Reworking an antibody Fv against the bacterial heat shock protein HspQ

The starting design is an antibody Fv that sits on the bacterial heat shock protein HspQ using loops from both its heavy chain (HC) and light chain (LC). All structures and binding outcomes here are computed predictions, with nothing measured at the bench.

Target: MVARAKFYIGQIVHHRRFDYRGVVIDVDPEFNGSDGWYDSVARTRPRRDQPWYRVLVDGAEQETYVAEWHLEPDLTGDPIRHSAIERVFTGYADGRYLPPVH

Starting design: VH: EVQLVESGAEVKKPGSSVKVSCKASGYTSNKLTLHWVRQAPGQGLEWMGGIFLIIDAAYYAQKFQGRVTITADESTSTAYMELSSLRSEDTAVYYCARVTLLGSGTLGVWGQGTTVTVSS VL: QSALTQPASVSGSLGQSVTISCTGTSSDFGPYSIVSWYQQHPGKAPNLMIYENKRPSGVSNRFSGSKSGNTASLTISGLQAEDEADYYCSSSEFGIPSVFGGGTKLTVL

Predicted complex (target, then binder):
Amino acid sequence: MVARAKFYIGQIVHHRRFDYRGVVIDVDPEFNGSDGWYDSVARTRPRRDQPWYRVLVDGAEQETYVAEWHLEPDLTGDPIRHSAIERVFTGYADGRYLPPVH
Amino acid sequence: EVQLVESGAEVKKPGSSVKVSCKASGYTSNKLTLHWVRQAPGQGLEWMGGIFLIIDAAYYAQKFQGRVTITADESTSTAYMELSSLRSEDTAVYYCARVTLLGSGTLGVWGQGTTVTVSS
Amino acid sequence: QSALTQPASVSGSLGQSVTISCTGTSSDFGPYSIVSWYQQHPGKAPNLMIYENKRPSGVSNRFSGSKSGNTASLTISGLQAEDEADYYCSSSEFGIPSVFGGGTKLTVL
């Protein structure tokens, strides 16, 4: 359940700083990771009190955890190549991935 | 299928640096994503850092910030870990390892290890 | 660097079951943490045995993993001589294997 987040689960996004594409698989209303992870990985020190997203990275084996500030919509509409896509989503339509129904 | 082959053993003096290589053989299509884990004699495993070439980023454990540099050469499928200002407590086996399951941080493929001995 | 807490050693007889515990703080085992278990024989690199409650291909179904609260457990049933090794737990978060346990030596009697 997401309130006030700019991006939705299944949306293809682009990372402004690292210039990669991916698909959103989860969103937190604020940073929900450990201090150790933040200190080691979040090099730009994004504010914790904004939405943070789990993103499957196009063309990689990687998932990232990304502050909303770093993300923008993907304008290409191209599908995401990631081995976890079929475990997370049930379909793809109109430029977005379709999550399973609860 | 995929194997990680590390460079040979090193004997170093305190205050010097060591650079360990890790070559991925059998690697075919994915950008290199590797982690470095060390193990001092009789001790446990300790994550040092990793490199994610698809996003051109390296990350380091806080303990090693400023002493470790991880780089890679994609054309040769080789990653490098350089540890500077060596001390006797840096004597360890240095492993490179590859994540095999996305988003999990699980290290499913390991190099054979490189023994680095720091002695005066 | 802080380590997850494991017993230094455990033992079991051939054919029996043994459980190795791994205890962390709530921050070590946050909602996005993945707990993994590695087996290491002397002179060899670690080998991934369990991630969460799943086994990689080729790992015997005698190995199983579970987590409750801040404690993860590795259970090895039907102990065999080759199970004698060191076992390490690890907690990773968003793809970063940030912390390992101190290790447990398993002796098969």

Numbering is sequential along each chain, with no antibody scheme applied. Binder residues are marked HC or LC, and unmarked residues are the target's.

LC Glu93, LC Phe94 and LC Ile96 gather around target Trp37, while LC Tyr32 hydrogen-bonds to Asp28. HC Phe52 rests on Gln62, HC Ile54 on Val57 and Ala60, HC Ile55 on Tyr20, and HC Tyr59 on Val41. HC Arg98 forms a salt bridge with Glu61.

Round 1 changes HC tyrosine 59 to threonine, LC glutamate 93 to arginine and LC phenylalanine 94 to tryptophan. The predicted result is a loss of binding relative to the start. The original side chains cover Val41, Ser34 and the Trp37 patch, whereas the variant cannot be placed reliably. No single substitution can be blamed, and the starting design remains the current lead.

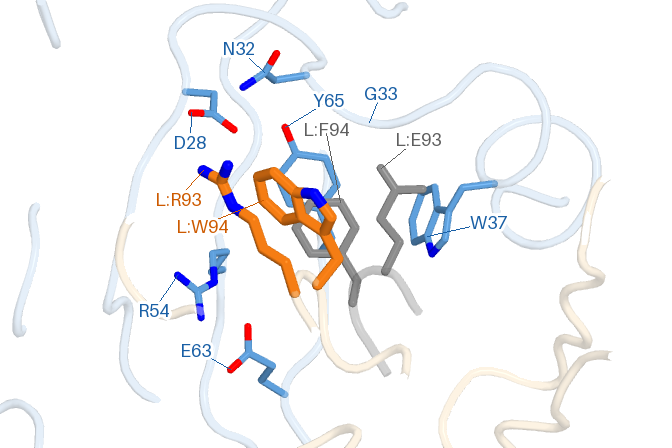
LC phenylalanine 94 to tryptophan and LC glutamate 93 to arginine near Trp37, Arg54 and Tyr65, with old side chains gray, new ones orange and target residues blue. In every panel, a dashed line is a polar contact in that particular model; the text counts only contacts that most of the models share.

Round 2 changes LC phenylalanine 94 to alanine. Predicted engagement wanes. The ring lies against Gly33, Trp37, Arg54 and Tyr65, and without it no dependable complex emerges. A methyl group is probably too small to cover this largely aromatic patch, so the current lead stands.

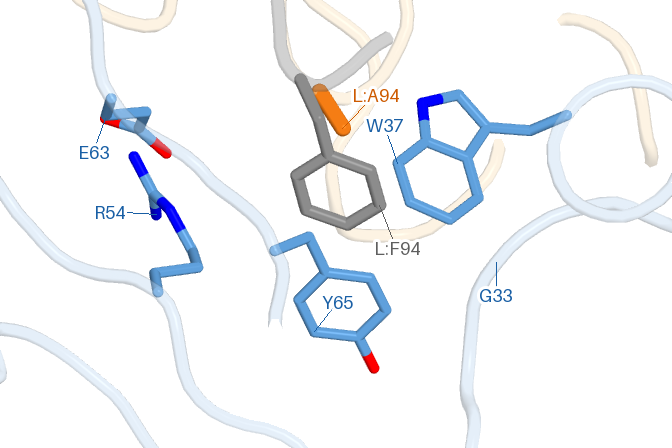
LC phenylalanine 94 to alanine, with target Gly33, Trp37, Arg54 and Tyr65.

Round 3 changes HC threonine 28 to glycine. The binder is expected to show about the same affinity as the current lead. Neither residue keeps contact with the target, which likely explains the indifference. Elsewhere, HC Leu102 leaves Glu61 and His82 while HC Leu101 takes over at Glu61. The substitution is not kept.

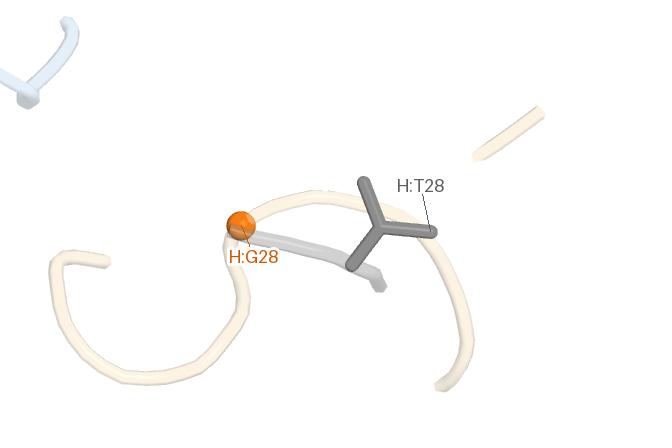
HC threonine 28 to glycine, with the old binder laid onto the new pose and no target residue near enough to draw.

Round 4 changes LC glutamate 93 to asparagine. With this included, the binder is predicted to underperform the current lead, which stays. Glutamate hydrogen-bonds to the side chain and backbone of Ser34 and leans on Trp37, but the asparagine variant finds no convincing placement. A shorter, neutral side chain may be a poorer partner for the serine's hydrogen-bond donors.

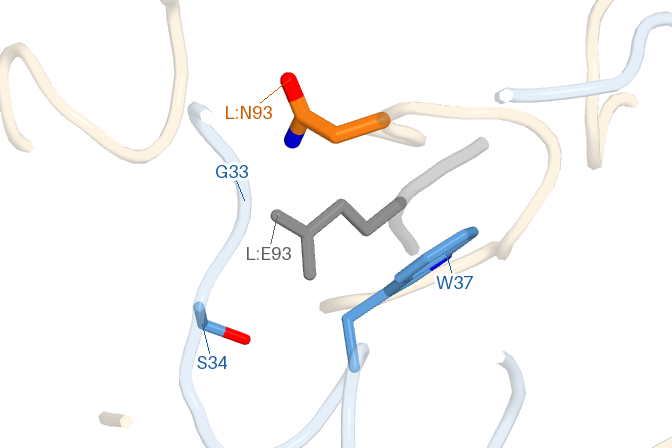
LC glutamate 93 to asparagine, with target Gly33, Ser34 and Trp37.

Round 5 changes HC leucine 32 to alanine, HC alanine 57 to glutamate and LC phenylalanine 94 to methionine. The modelled outcome is an improvement. LC Met94 gives up Gly33 but still covers Trp37, Arg54 and Tyr65, plausibly because a flexible, sulfur-containing chain fits well against aromatic rings. HC Ala57 only grazes Arg43, whereas HC Glu57 lies against Phe18. HC position 32 has no lasting contact in either form. LC Tyr32 also gains Tyr65, and the salt bridge from HC Arg98 to Glu61 disappears. The credit cannot be divided, and all three substitutions enter the current lead.

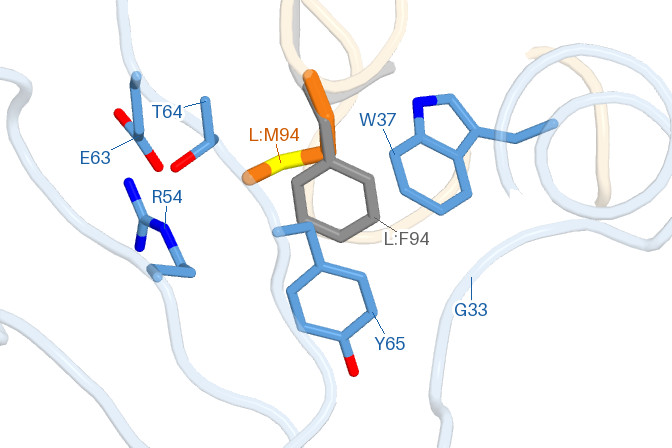
LC phenylalanine 94 to methionine, with target Trp37, Arg54, Glu63 and Tyr65.

Round 6 changes HC isoleucine 54 to leucine, HC valine 99 to leucine and LC glycine 95 to asparagine. Computed binding comes out ahead of the current lead. Where glycine makes no regular contact, LC Asn95 rests on Gln62 and hydrogen-bonds to the backbone of Glu63. HC Leu99 newly brushes Glu61 and Gln62. HC Leu54 trades firm packing on Val57 and Ala60 for light touches there and at Tyr20 and Asp58, and HC Ile55 loses Tyr20. A better hold on the Gln62 loop may outweigh that loosening, though no substitution is tested alone. All three carry forward.

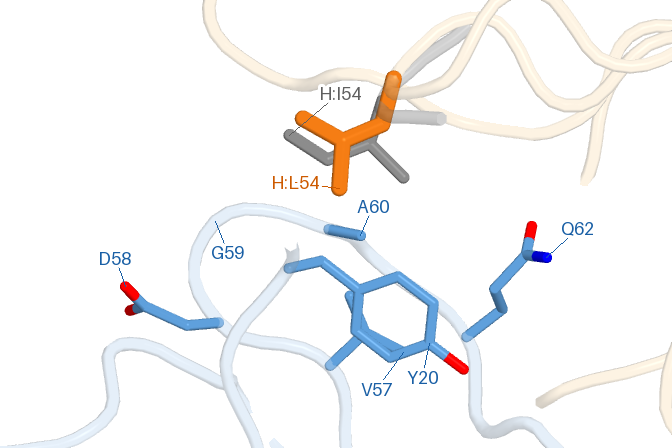
HC isoleucine 54 to leucine, with target Tyr20, Val57, Asp58 and Ala60.

Round 7 changes HC leucine 54 to aspartate, HC tyrosine 59 to glycine and HC serine 104 to asparagine. Predicted engagement falls sharply. In the current lead these positions respectively skim the Tyr20 and Val57 surface, cover Val41 and graze Glu63. The variant has no trustworthy pose and is dropped. A charge beside a mostly nonpolar surface and the missing ring at Val41 are both plausible causes.

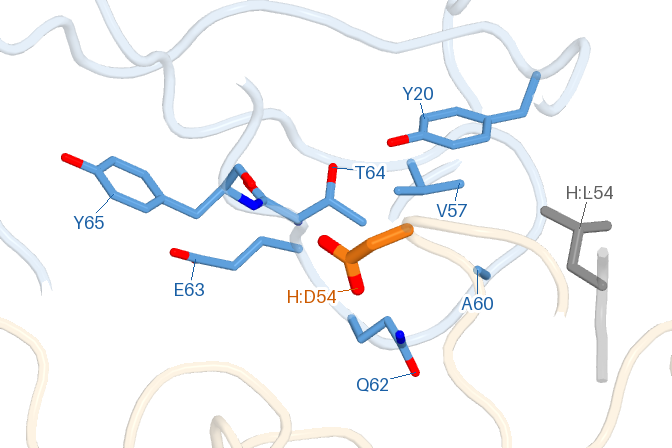
HC leucine 54 to aspartate, with the variant laid onto the earlier pose near target Tyr20, Val57, Ala60 and Gln62.

Round 8 changes HC tyrosine 59 to tryptophan, LC tyrosine 32 to phenylalanine and LC isoleucine 96 to leucine. A large loss in affinity is predicted. LC Tyr32 hydrogen-bonds to Asp28, HC Tyr59 meets Val41, and LC Ile96 spans Trp37 and Val41. The variant cannot be positioned with confidence. Phenylalanine lacks the hydroxyl for Asp28, and the other two substitutions reshape the packing around Val41, so either effect could matter. None is kept.

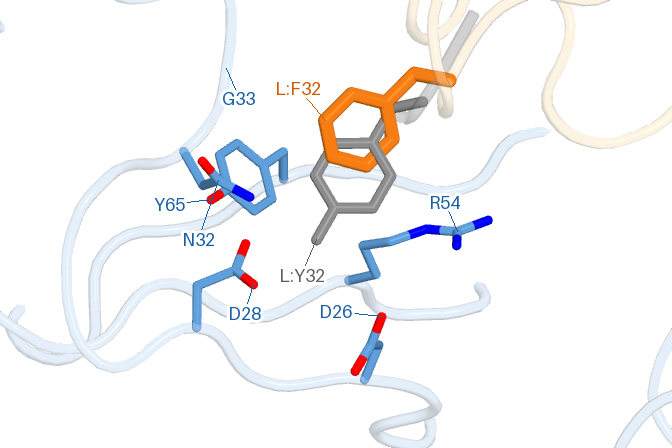
LC tyrosine 32 to phenylalanine, with target Asp28, Asn32, Arg54 and Tyr65.

Round 9 changes LC glutamate 93 to glutamine. A binder carrying it is expected to trail the current lead. Glutamine keeps the hydrogen bonds to Ser34 and adds one from its backbone to Trp37, but loses the packing against both residues. Nearby, LC Pro31 replaces LC Tyr32 against Asn32, and LC Tyr32 gains a hydrogen bond to Asp26. Since the length hardly changes, the carboxylate may simply be the better acceptor for Ser34. Glutamate stays.

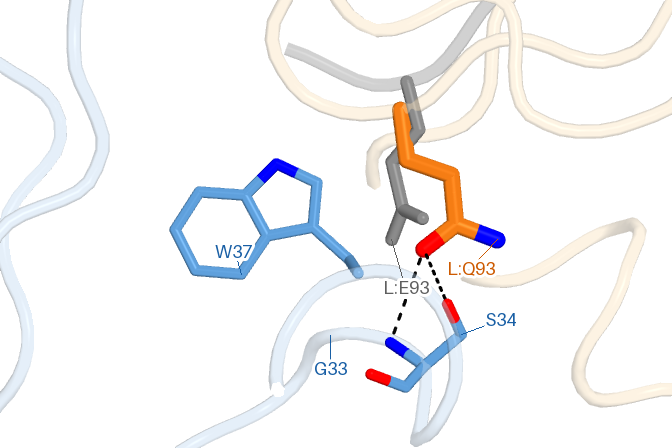
LC glutamate 93 to glutamine, with target Gly33, Ser34 and Trp37.

Round 10 changes HC isoleucine 55 to glutamate, LC glutamate 93 to aspartate and LC asparagine 95 to tryptophan. The modelled outcome is a heavy loss. In the current lead HC Ile55 sits on Phe18, LC Glu93 holds Ser34, and LC Asn95 bonds to the Glu63 backbone. No reliable arrangement replaces these, and the set is discarded. Charging a hydrophobic contact, shortening the acid and putting a bulky ring at a polar site could each contribute.

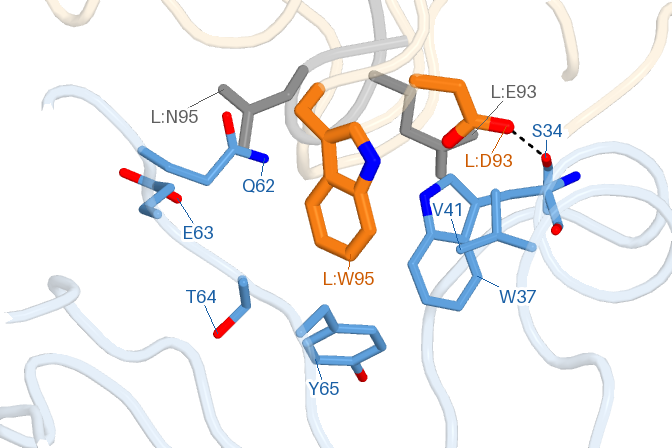
LC asparagine 95 to tryptophan and LC glutamate 93 to aspartate, with target Ser34, Trp37, Gln62 and Glu63.

Round 11 changes HC leucine 54 to phenylalanine, HC leucine 101 to proline and LC tyrosine 32 to aspartate. Computed binding comes out below the current lead. HC Phe54 turns glancing contact into packing on Tyr20, Val57 and Gln62, and HC Pro101 stays on Glu61. LC Asp32 forms a salt bridge with Arg54 but gives up tyrosine's bond to Asp28 and its packing on Asn32, Arg54 and Tyr65. LC Met94 also slips off Arg54, and LC Asn95 off Gln62. The new contacts apparently fail to repay those losses, so nothing carries forward.

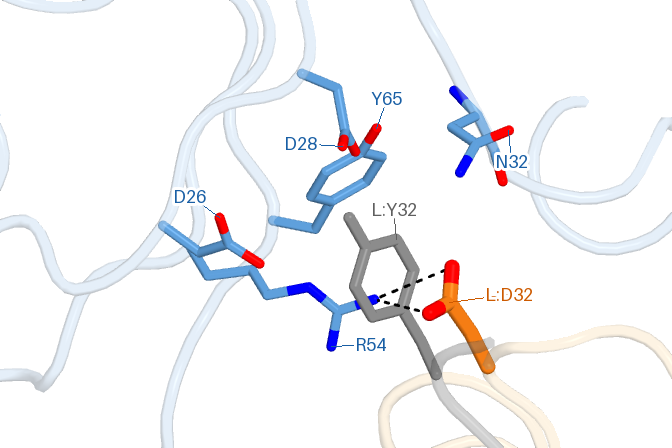
LC tyrosine 32 to aspartate, with target Asp28, Asn32, Arg54 and Tyr65.

Round 12 changes HC leucine 101 to lysine. Predicted engagement is essentially unchanged. Both side chains lie against Glu61, and lysine forms no salt bridge despite its opposite charge. Its aliphatic stem probably just stands in for leucine, which is retained.

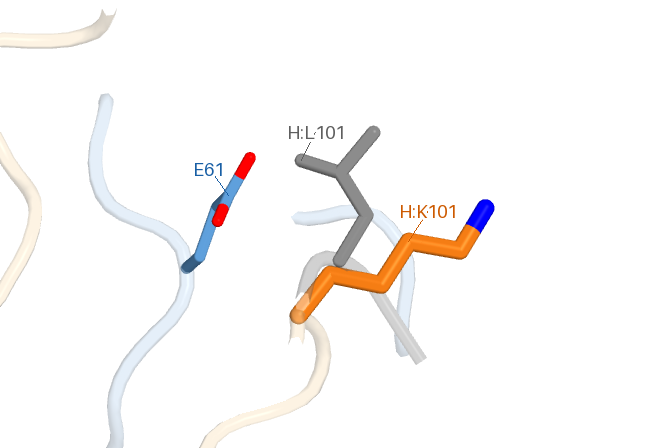
HC leucine 101 to lysine beside target Glu61.

Round 13 changes HC phenylalanine 52 to arginine, HC leucine 99 to histidine and LC methionine 94 to aspartate. The binder is expected to lose a great deal of affinity. In the current lead HC Phe52 covers Val57, Ala60 and Gln62, HC Leu99 brushes Glu61 and Gln62, and LC Met94 lies among Trp37, Arg54, Glu63 and Tyr65. The variant yields no credible complex and is set aside. These surfaces may prefer nonpolar partners, and Glu63 could repel the aspartate.

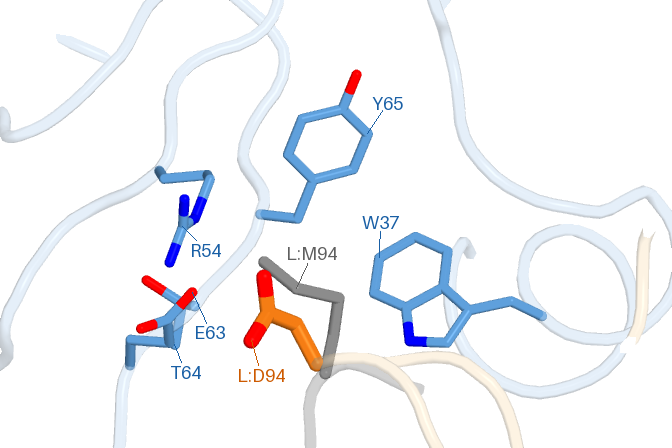
LC methionine 94 to aspartate, with the variant laid onto the earlier pose near target Trp37, Arg54, Glu63 and Tyr65.

Round 14 changes HC isoleucine 55 to leucine, HC arginine 98 to tyrosine and LC isoleucine 96 to leucine. With these included, the binder is predicted to underperform the current lead. HC Leu55 preserves the Phe18 contact, HC Tyr98 loses arginine's faint touch on Glu61, and LC Leu96 keeps Val41 but lets go of Trp37. Isoleucine's branching may suit that helix face better, although this round cannot isolate it. The current lead holds.

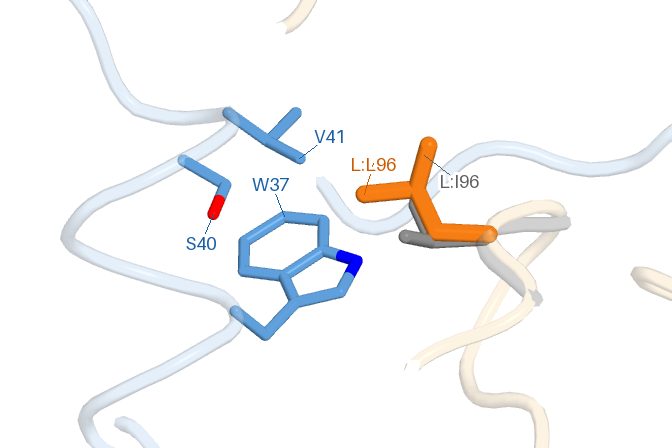
LC isoleucine 96 to leucine, with target Trp37, Ser40 and Val41.

Round 15 changes HC isoleucine 55 to glutamate, HC leucine 101 to glutamate and LC glutamate 93 to asparagine. The modelled outcome is a severe loss. The old residues respectively meet Phe18, Glu61 and the Ser34 region, while the variant's placement is too uncertain to read. LC Asn93 already hurts on its own, and the larger drop suggests an added cost from an acid facing Phe18, Glu61 or both. The set is dropped.

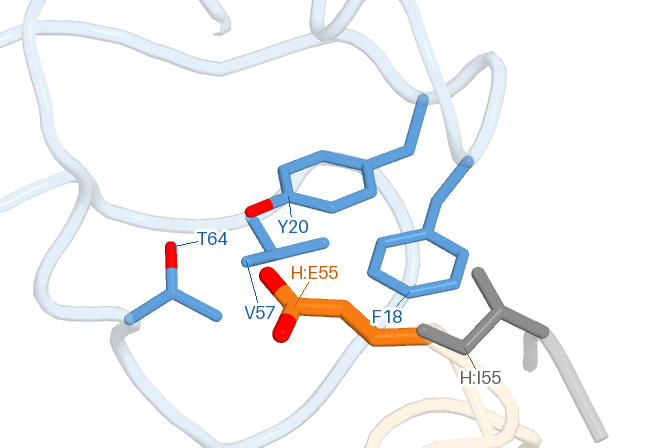
HC isoleucine 55 to glutamate, with the variant laid onto the earlier pose near target Phe18, Tyr20 and Val57.

Round 16 changes HC threonine 33 to phenylalanine. Predicted binding shows a large gain over the current lead. Threonine hydrogen-bonds to target Gln62 through both backbone and side chain, whereas phenylalanine packs against it. HC Phe52 loses its contact with Gln62, and HC Ile55 regains Tyr20. Covering the glutamine with a broad ring may be worth more than hydrogen bonds that must compete with water. The substitution is kept.

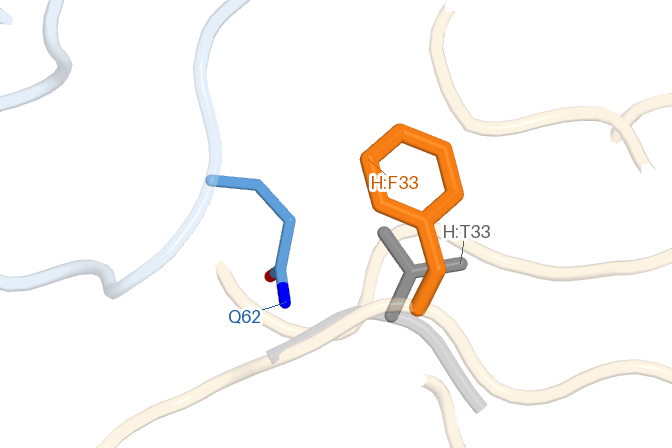
HC threonine 33 to phenylalanine beside target Gln62.

That makes the round 16 design the overall best, with a confidently modelled interface and far better predicted binding than the start. It carries HC Ala32, HC Phe33, HC Leu54, HC Glu57, HC Leu99, LC Met94 and LC Asn95.

Final design: VH: EVQLVESGAEVKKPGSSVKVSCKASGYTSNKAFLHWVRQAPGQGLEWMGGIFLLIDEAYYAQKFQGRVTITADESTSTAYMELSSLRSEDTAVYYCARLTLLGSGTLGVWGQGTTVTVSS VL: QSALTQPASVSGSLGQSVTISCTGTSSDFGPYSIVSWYQQHPGKAPNLMIYENKRPSGVSNRFSGSKSGNTASLTISGLQAEDEADYYCSSSEMNIPSVFGGGTKLTVL

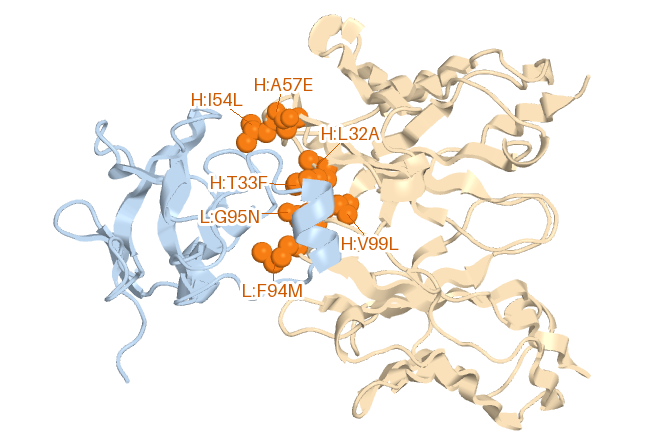
The whole final complex, with the target pale blue, the binder pale orange and side chains that differ from the start as orange spheres.

On the light chain, the predictions favor close packing around Trp37 and Tyr65, edged by hydrogen bonds. LC position 93 does best with glutamate facing Ser34, since asparagine and glutamine each lose on their own. LC position 94 suits a sizeable nonpolar side chain such as methionine or phenylalanine, while alanine falls short. Combined substitutions give more tentative support to LC Tyr32 at Asp28, LC Asn95 at the Glu63 backbone, and LC Ile96 across Trp37 and Val41.

On the heavy chain, the clearest predicted preference is HC Phe33 against target Gln62. The best model also places HC Ile55 on Phe18 and Tyr20, HC Tyr59 on Val41 and HC Leu99 on Gln62, while HC position 101 accepts leucine or lysine at Glu61. Charge fits at HC Glu57, which ends up in a salt bridge with Arg43. The predictions argue against charges at HC positions 52, 54 and 55 or LC positions 32 and 94, with the caveat that each is tried only alongside other substitutions.